Side-chain swaps in a nanobody against an XRE family regulator

The target is an XRE family transcriptional regulator from Cytophagales.

Target sequence: MTQQQFMDFFQDVLISVYANIRDLREKQGFADPEEQDYLRGRLVSYEEILELFRMSARDTGINSRELGL

Starting nanobody: EVQLVESGGGLVQPGRSLTLSCAASGFTVEWYIMGWYRQAPGKQRELVAAIFMNATRYADSVKGRFTISRDNAKNSIYLQMNSLRPEDTALYYCALNLGNSFSTNDAKWSYWGQGTQVTVSS

Computed backbone of the complex, before any changes:
């Protein structure tokens, strides 16, 4: 695996994560009240995972901005 | 109603810099894939740069010279073009992709601006 292949793989996954967050936020605009806690929980989970990546990048000396974090 | 309005094009000498702006309305630029395309006379449109959240991608021909950026407060994106060359001469379009991946297939981009002309000539 080349460094470029890994970076392309990582970016593809990250963009999908961002798109999932967008879709959940859009659903909050019209979801029934009983669904709102579920959507909020999913959003919190995505944000927690993103923060794990940011913390790991920081701890390993990787520039998170270069990764798209 | 989605609208994209480009500005900042002009005639510049090789080696100089230019900043293009795209003001968006009808949606929030923060949460959608946006990009800059260019089309030279007699050529196909090509994706120059794309941005989504903190992720960016560039055409090989412009890497290191062009920078795409986003200002959420002004609901705008920008293309900073440094070290301009005659081959950068083109009509530059701002575009919006409603999907979930950076794509060089221009059919995947749903909304387009009218374009701003950049001419690099001595």
């Amino acid at each position: 695996m080349t460094q470029q292949q890994f970076m392309d793989f990582f970016q593809d996954v990250l963009i999908s994560v961002y798109a999932n967050i967008r879709d959940l936020r859009e659903k909050q605009g019209f979801a029934d009240p009983e669904e709102q806690d579920y959507l909020r929980g999913r959003l919190v989970s995505y944000e927690e995972i993103l923060e794990l990546f940011r913390m790991s990048a920081r701890d390993t000396g990787i520039n998170s901005r270069e990764l798209g974090l | 109603e989605v609208q994209l309005v480009e500005s900042g094009g002009g005639l510049v000498q090789p080696g100089r810099s230019l900043t293009l702006s795209c003001a968006a309305s009808g949606f929030t630029v923060e949460w959608y894939i946006m990009g800059w395309y260019r089309q030279a006379p007699g050529k196909q449109r090509e994706l120059v740069a794309a941005i989504f959240m903190n992720a960016t991608r560039y055409a090989d021909s412009v890497k290191g010279r062009f920078t795409i950026s986003r200002d959420n407060a002004k609901n705008s994106i920008y293309l900073q073009m440094n070290s301009l060359r005659p081959e950068d001469t083109a009509l530059y379009y701002c575009a919006l992709n409603l999907g979930n991946s950076f794509s060089t297939n221009d059919a995947k981009w749903s909304y387009w601006g009218q374009g701003t002309q950049v001419t690099v000539s001595s």

Every structure here comes from a model, and every effect on binding is calculated from those structures, not measured.

What does M53I + R57S do in the nanobody's CDR2? It is predicted to be helpful, and this candidate becomes the incumbent, the design that further swaps build on. Isoleucine keeps methionine's contact with the target's Y18, while serine gives up arginine's hydrogen bond to target Q11 and salt bridge with D12. These contacts don't explain the gain, and neither swap can take sole credit.

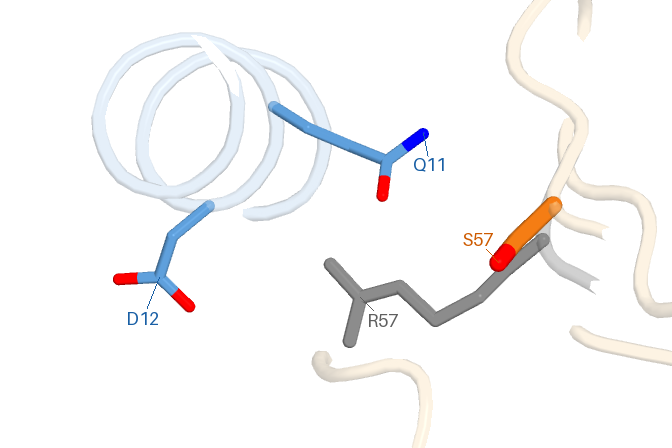
R57S near target Q11 and D12, with the old side chain gray, the new one orange and target residues blue. Here and below, any dashes link polar atoms that lie close in one sampled model; the text counts only contacts that most of the models share.

How does W31L + N54G, spanning CDR1 and CDR2, fare? The calculation disfavors it. Tryptophan's broad ring lies against the target's I21, R22 and R25, whereas leucine keeps only R25. Glycine loses asparagine's hydrogen bond to the backbone of target L69. Either loss could matter, and a new backbone hydrogen bond from binder G99 to target R22 does not compensate.

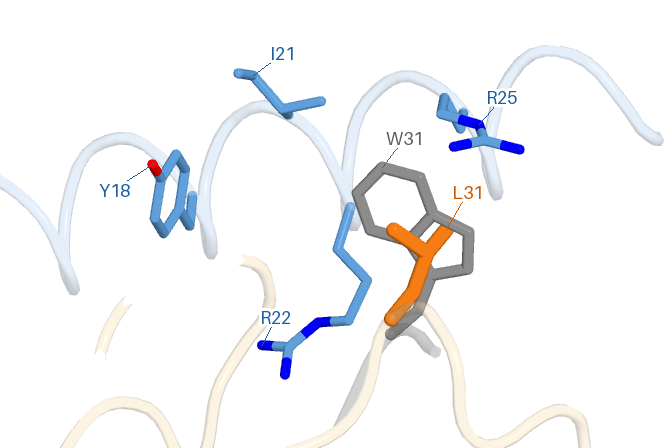
W31L beside target Y18, I21, R22 and R25.

What about F52M + N54G, both in CDR2? The predicted effect is strongly negative. The incumbent's F52 rests on a hydrophobic patch of target helix made of I15, Y18 and A19, and its N54 meets the target's last residues, G68 and L69. The model cannot place this candidate reliably, so the blame cannot be divided.

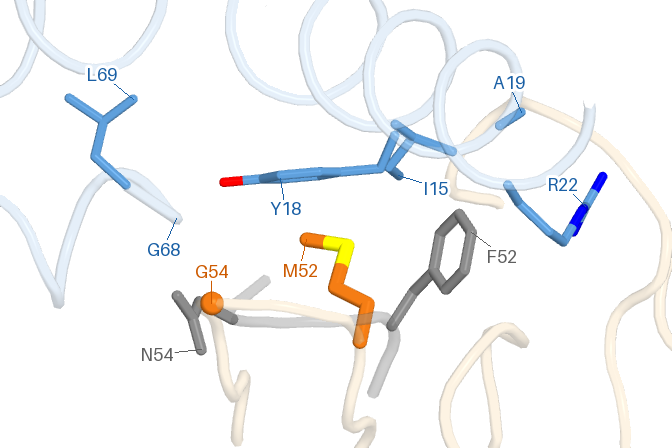
F52M + N54G with target I15, Y18, A19, R22, G68 and L69.

Where does W31L + N54Y lead? To a design less likely to bind, by the model. It shrinks the CDR1 tryptophan and puts a bulky ring where a small amide bonded to the target's backbone. Both are plausible costs, but there is no dependable structure to check.

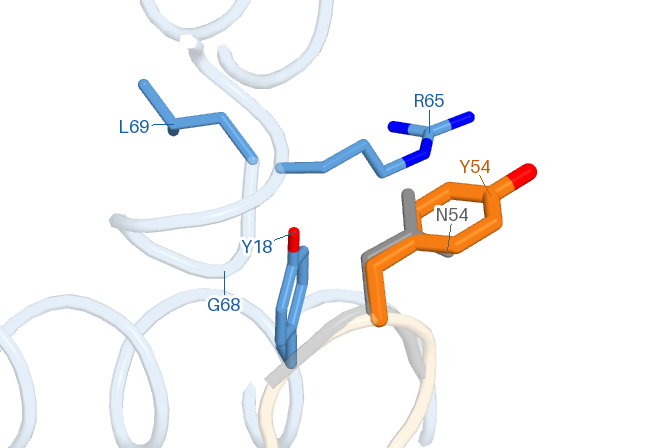
N54Y near target Y18, R65, G68 and L69.

What happens with N54D + F102Y, which reaches into CDR3? It is predicted to be very harmful. Aspartate lacks asparagine's hydrogen-bond donor, and tyrosine adds a polar hydroxyl to a ring that sat against the target's Q11 and I15. With the binding geometry uncertain, these are only possible causes.

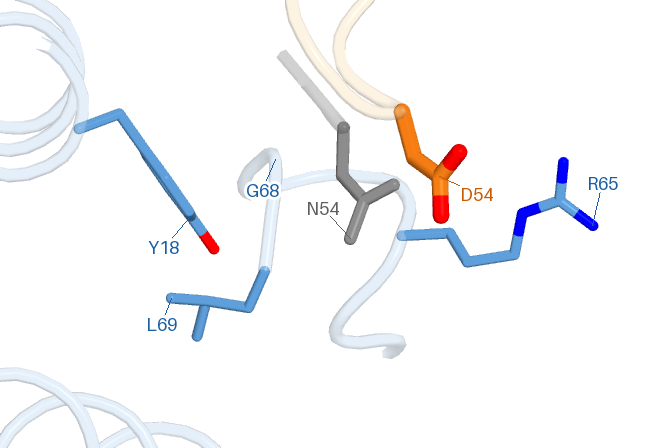
N54D near target Y18, R65, G68 and L69.

How does the model take T56S in CDR2? It is predicted to be harmless but no better, so threonine stays. Both residues hydrogen-bond to the target's Q11 through the backbone, which probably explains why losing a methyl group matters little.

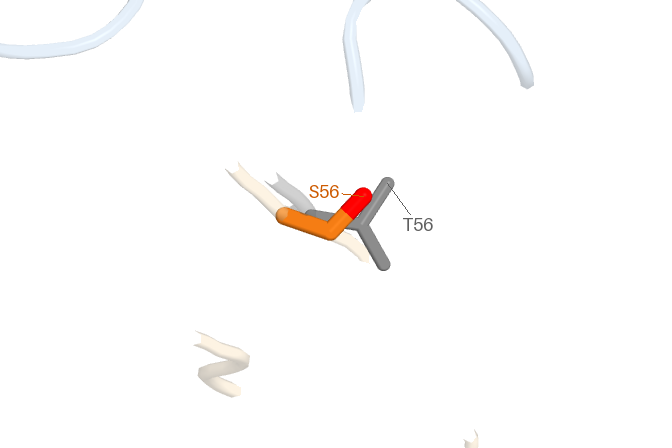
T56S, with no target residue near enough to draw.

What does W31L do alone? Its predicted effect is negative. Leucine only grazes the target's R22, where tryptophan covers I21, R22 and R25. This isolates a cost at binder position 31, and suggests that the long arginine side chains suit a large, flat partner.

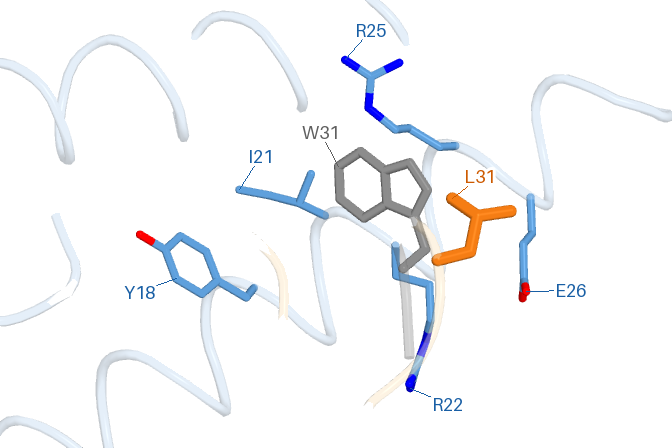
W31L among target Y18, I21, R22, R25 and E26.

And N54D + L98F? The pair is heavily disfavored by the calculation. Aspartate brings a negative charge toward the target's chain end, and phenylalanine enlarges a CDR3 residue that only brushed target R22. No convincing complex emerges. Both candidates with N54D have fared badly, though each carries a second swap.

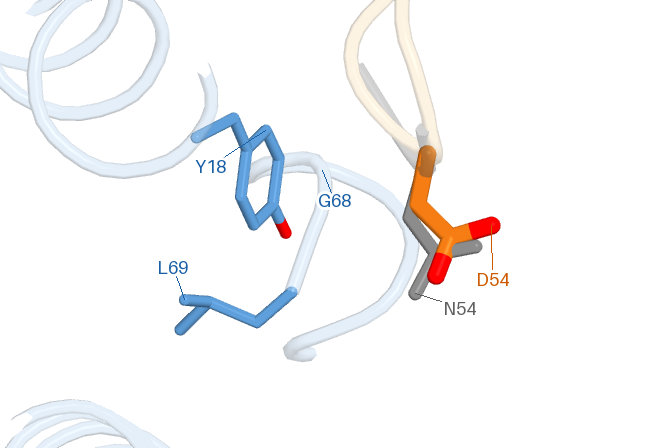
N54D beside target Y18, G68 and L69.

What comes of Y32N + F102I, in CDR1 and CDR3? The model finds it less likely to bind. The incumbent's Y32 leans on target R22 and hydrogen-bonds to E26, a double job that the shorter asparagine may be unable to do. Isoleucine also removes the ring beside target Q11 and I15. Where the new side chains settle is unresolved.

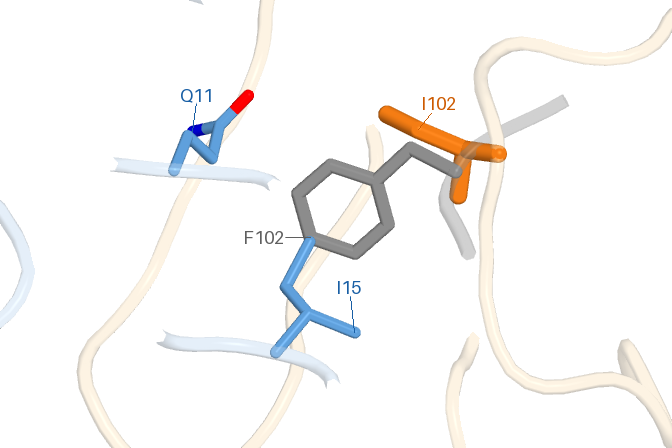
F102I laid onto the earlier design's pose, with target Q11 and I15.

What is the effect of S57N in CDR2? Essentially none is predicted, and the incumbent keeps serine. Asparagine makes a hydrogen bond to the target's Q11, which serine hardly reaches. Such a bond may gain little because both groups could otherwise bond to water.

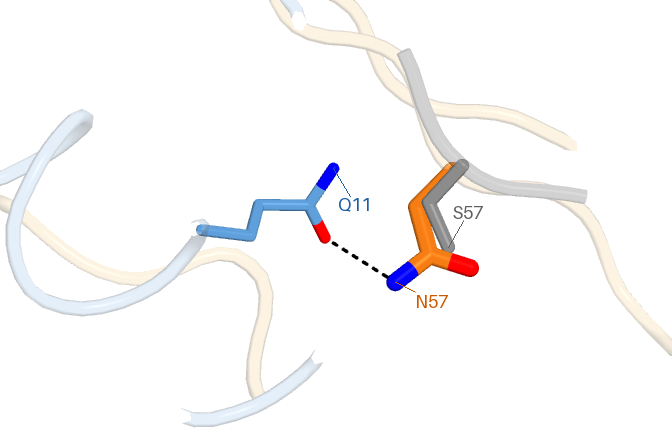
S57N next to target Q11.

How do the CDR3 neighbors S101Y + F102L perform? They are predicted to do substantial harm. A small residue at the edge of the target's I15 becomes bulky, while the ring lying on I15 becomes a smaller aliphatic group. Crowding or lost surface could be responsible, but the model offers no trustworthy arrangement.

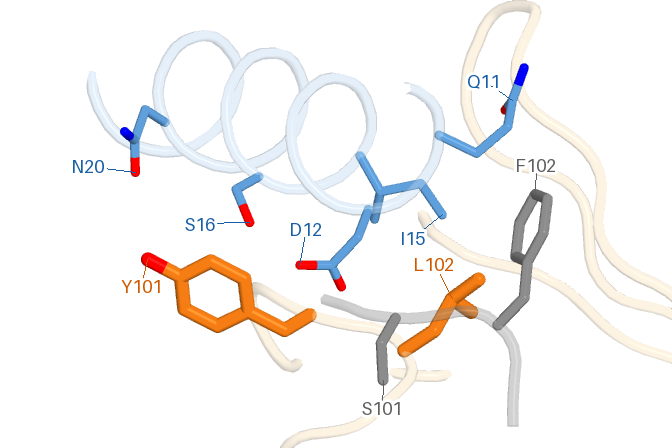
S101Y + F102L with target Q11, D12, I15, S16 and N20.

What about G99D + N100V in the same loop? This candidate is far less likely to bind, by the model. The binder's G99 sits near target R22, and its N100 contacts target A19. An acid near arginine looks attractive, but glycine may permit a backbone shape the loop needs, and valine removes a polar amide. The complex is too uncertain to tell which matters.

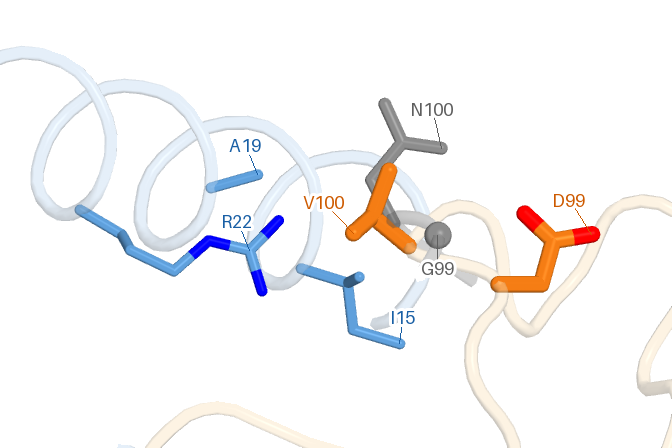
G99D + N100V near target I15, A19 and R22.

What does S101K do in CDR3? The predicted effect is positive, making this the new incumbent. Serine only skimmed the target's I15, whereas the long, positively charged lysine forms a salt bridge with target D12. That pairing is a likely reason for the gain, perhaps helped by a backbone hydrogen bond that appears between binder G99 and target R22.

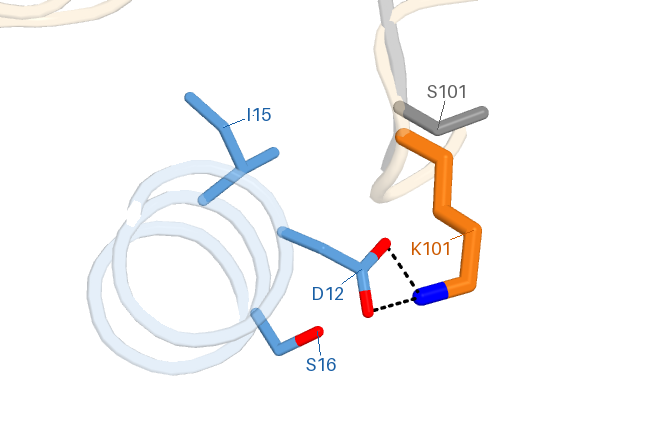
S101K with target D12, I15 and S16.

How does F52M + S57R fare in CDR2? The calculation favors it, and both swaps carry forward. Methionine covers the same target residues as phenylalanine: I15, Y18 and A19. Arginine, back at position 57, forms salt bridges with the target's D8 and D12. Binder I33 joins the hydrophobic patch and W31 gains a backbone hydrogen bond to target R22, while binder K101 loses its salt bridge and N54 lets go of target L69. F52M earlier belonged to a losing pair and removing R57 to a winning one, so context appears to matter.

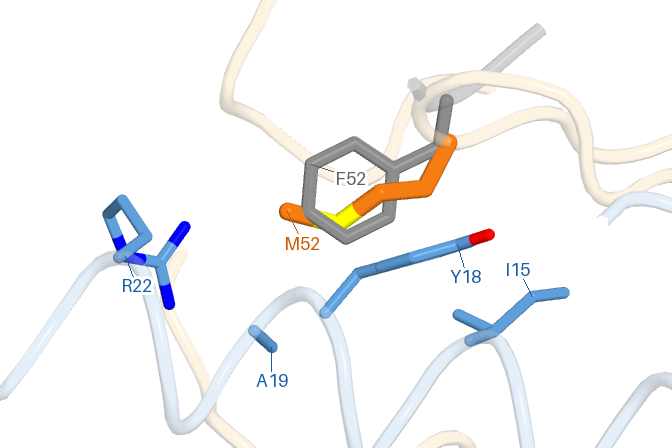
F52M beside target I15, Y18, A19 and R22.

What follows from trimming CDR2 with I53A + N54G? The predicted effect is neutral, and the incumbent stands. Alanine still touches the target's Y18, while glycine makes only glancing contact around target G68. Elsewhere contacts are traded, with binder W31 gaining target Y18 and binder N100 moving its backbone hydrogen bond from target N20 to S16. In this setting, the N54 side chain seems dispensable.

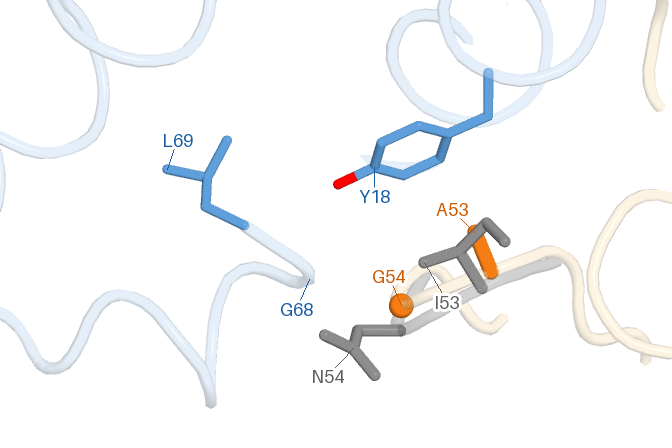
I53A + N54G near target Y18, G68 and L69.

And N54V on its own? It is predicted to be very harmful. Valine contacts the target's Y18 as well as G68, but the nanobody shifts: its W31 loses target R25, its I33 loses A19 and its M52 loses Y18. A branched side chain may fit this spot poorly, disturbing more than its new contacts repay.

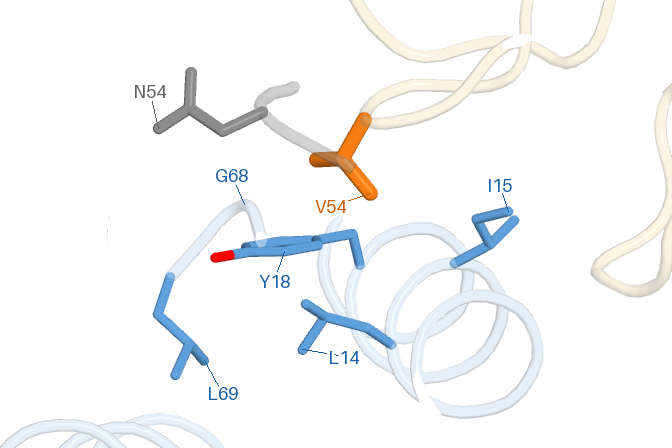
N54V among target L14, I15, Y18, G68 and L69.

What does N54G + N100S do across CDR2 and CDR3? The calculation strongly disfavors it. The incumbent's N100 nestles against target A19 and N20, with a backbone hydrogen bond to N20 and another hydrogen bond to D23. Serine may be too short to sustain that network. Suspicion falls on N100S because N54G was tolerated beside I53A, but it is not tested alone and the candidate has no reliable placement.

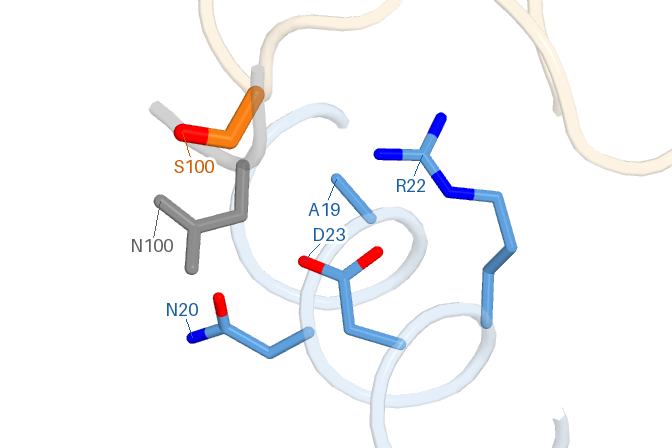
N100S with target A19, N20, R22 and D23.

The best design overall differs from the start by F52M + M53I + S101K, with arginine restored at position 57. It is far more likely to bind than the start, by the model, and its predicted interface is moderately confident.

Final nanobody: EVQLVESGGGLVQPGRSLTLSCAASGFTVEWYIMGWYRQAPGKQRELVAAIMINATRYADSVKGRFTISRDNAKNSIYLQMNSLRPEDTALYYCALNLGNKFSTNDAKWSYWGQGTQVTVSS

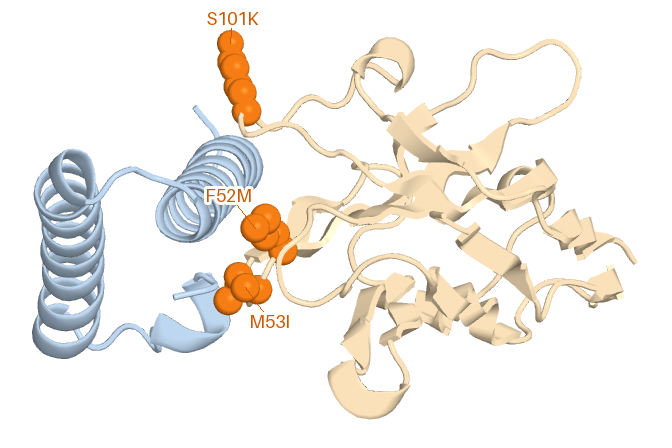
The final complex, with the target pale blue, the binder pale orange and side chains that differ from the start as orange spheres.

Against this target, the predictions favor a hydrophobic center with aromatic and charged flanks. The binder's I33, M52, I53, A55 and F102 cover the target's L14, I15, Y18 and A19. In CDR1, the preference is for a large ring at 31 against target R22 and R25, alongside a tyrosine at 32 that reaches target E26. The target's acidic D8 and D12 suit positive charge, supplied by binder R57 and framework K63. Lysine at 101 is also favored, although its salt bridge is absent from the final model. In CDR3, G99 and N100 provide hydrogen bonds to target N20, R22 and D23.

The predictions argue against leucine at binder position 31 and valine at 54. More tentatively, since the evidence comes from paired swaps, they discourage aspartate or tyrosine at 54 and replacing Y32, G99, N100 or F102.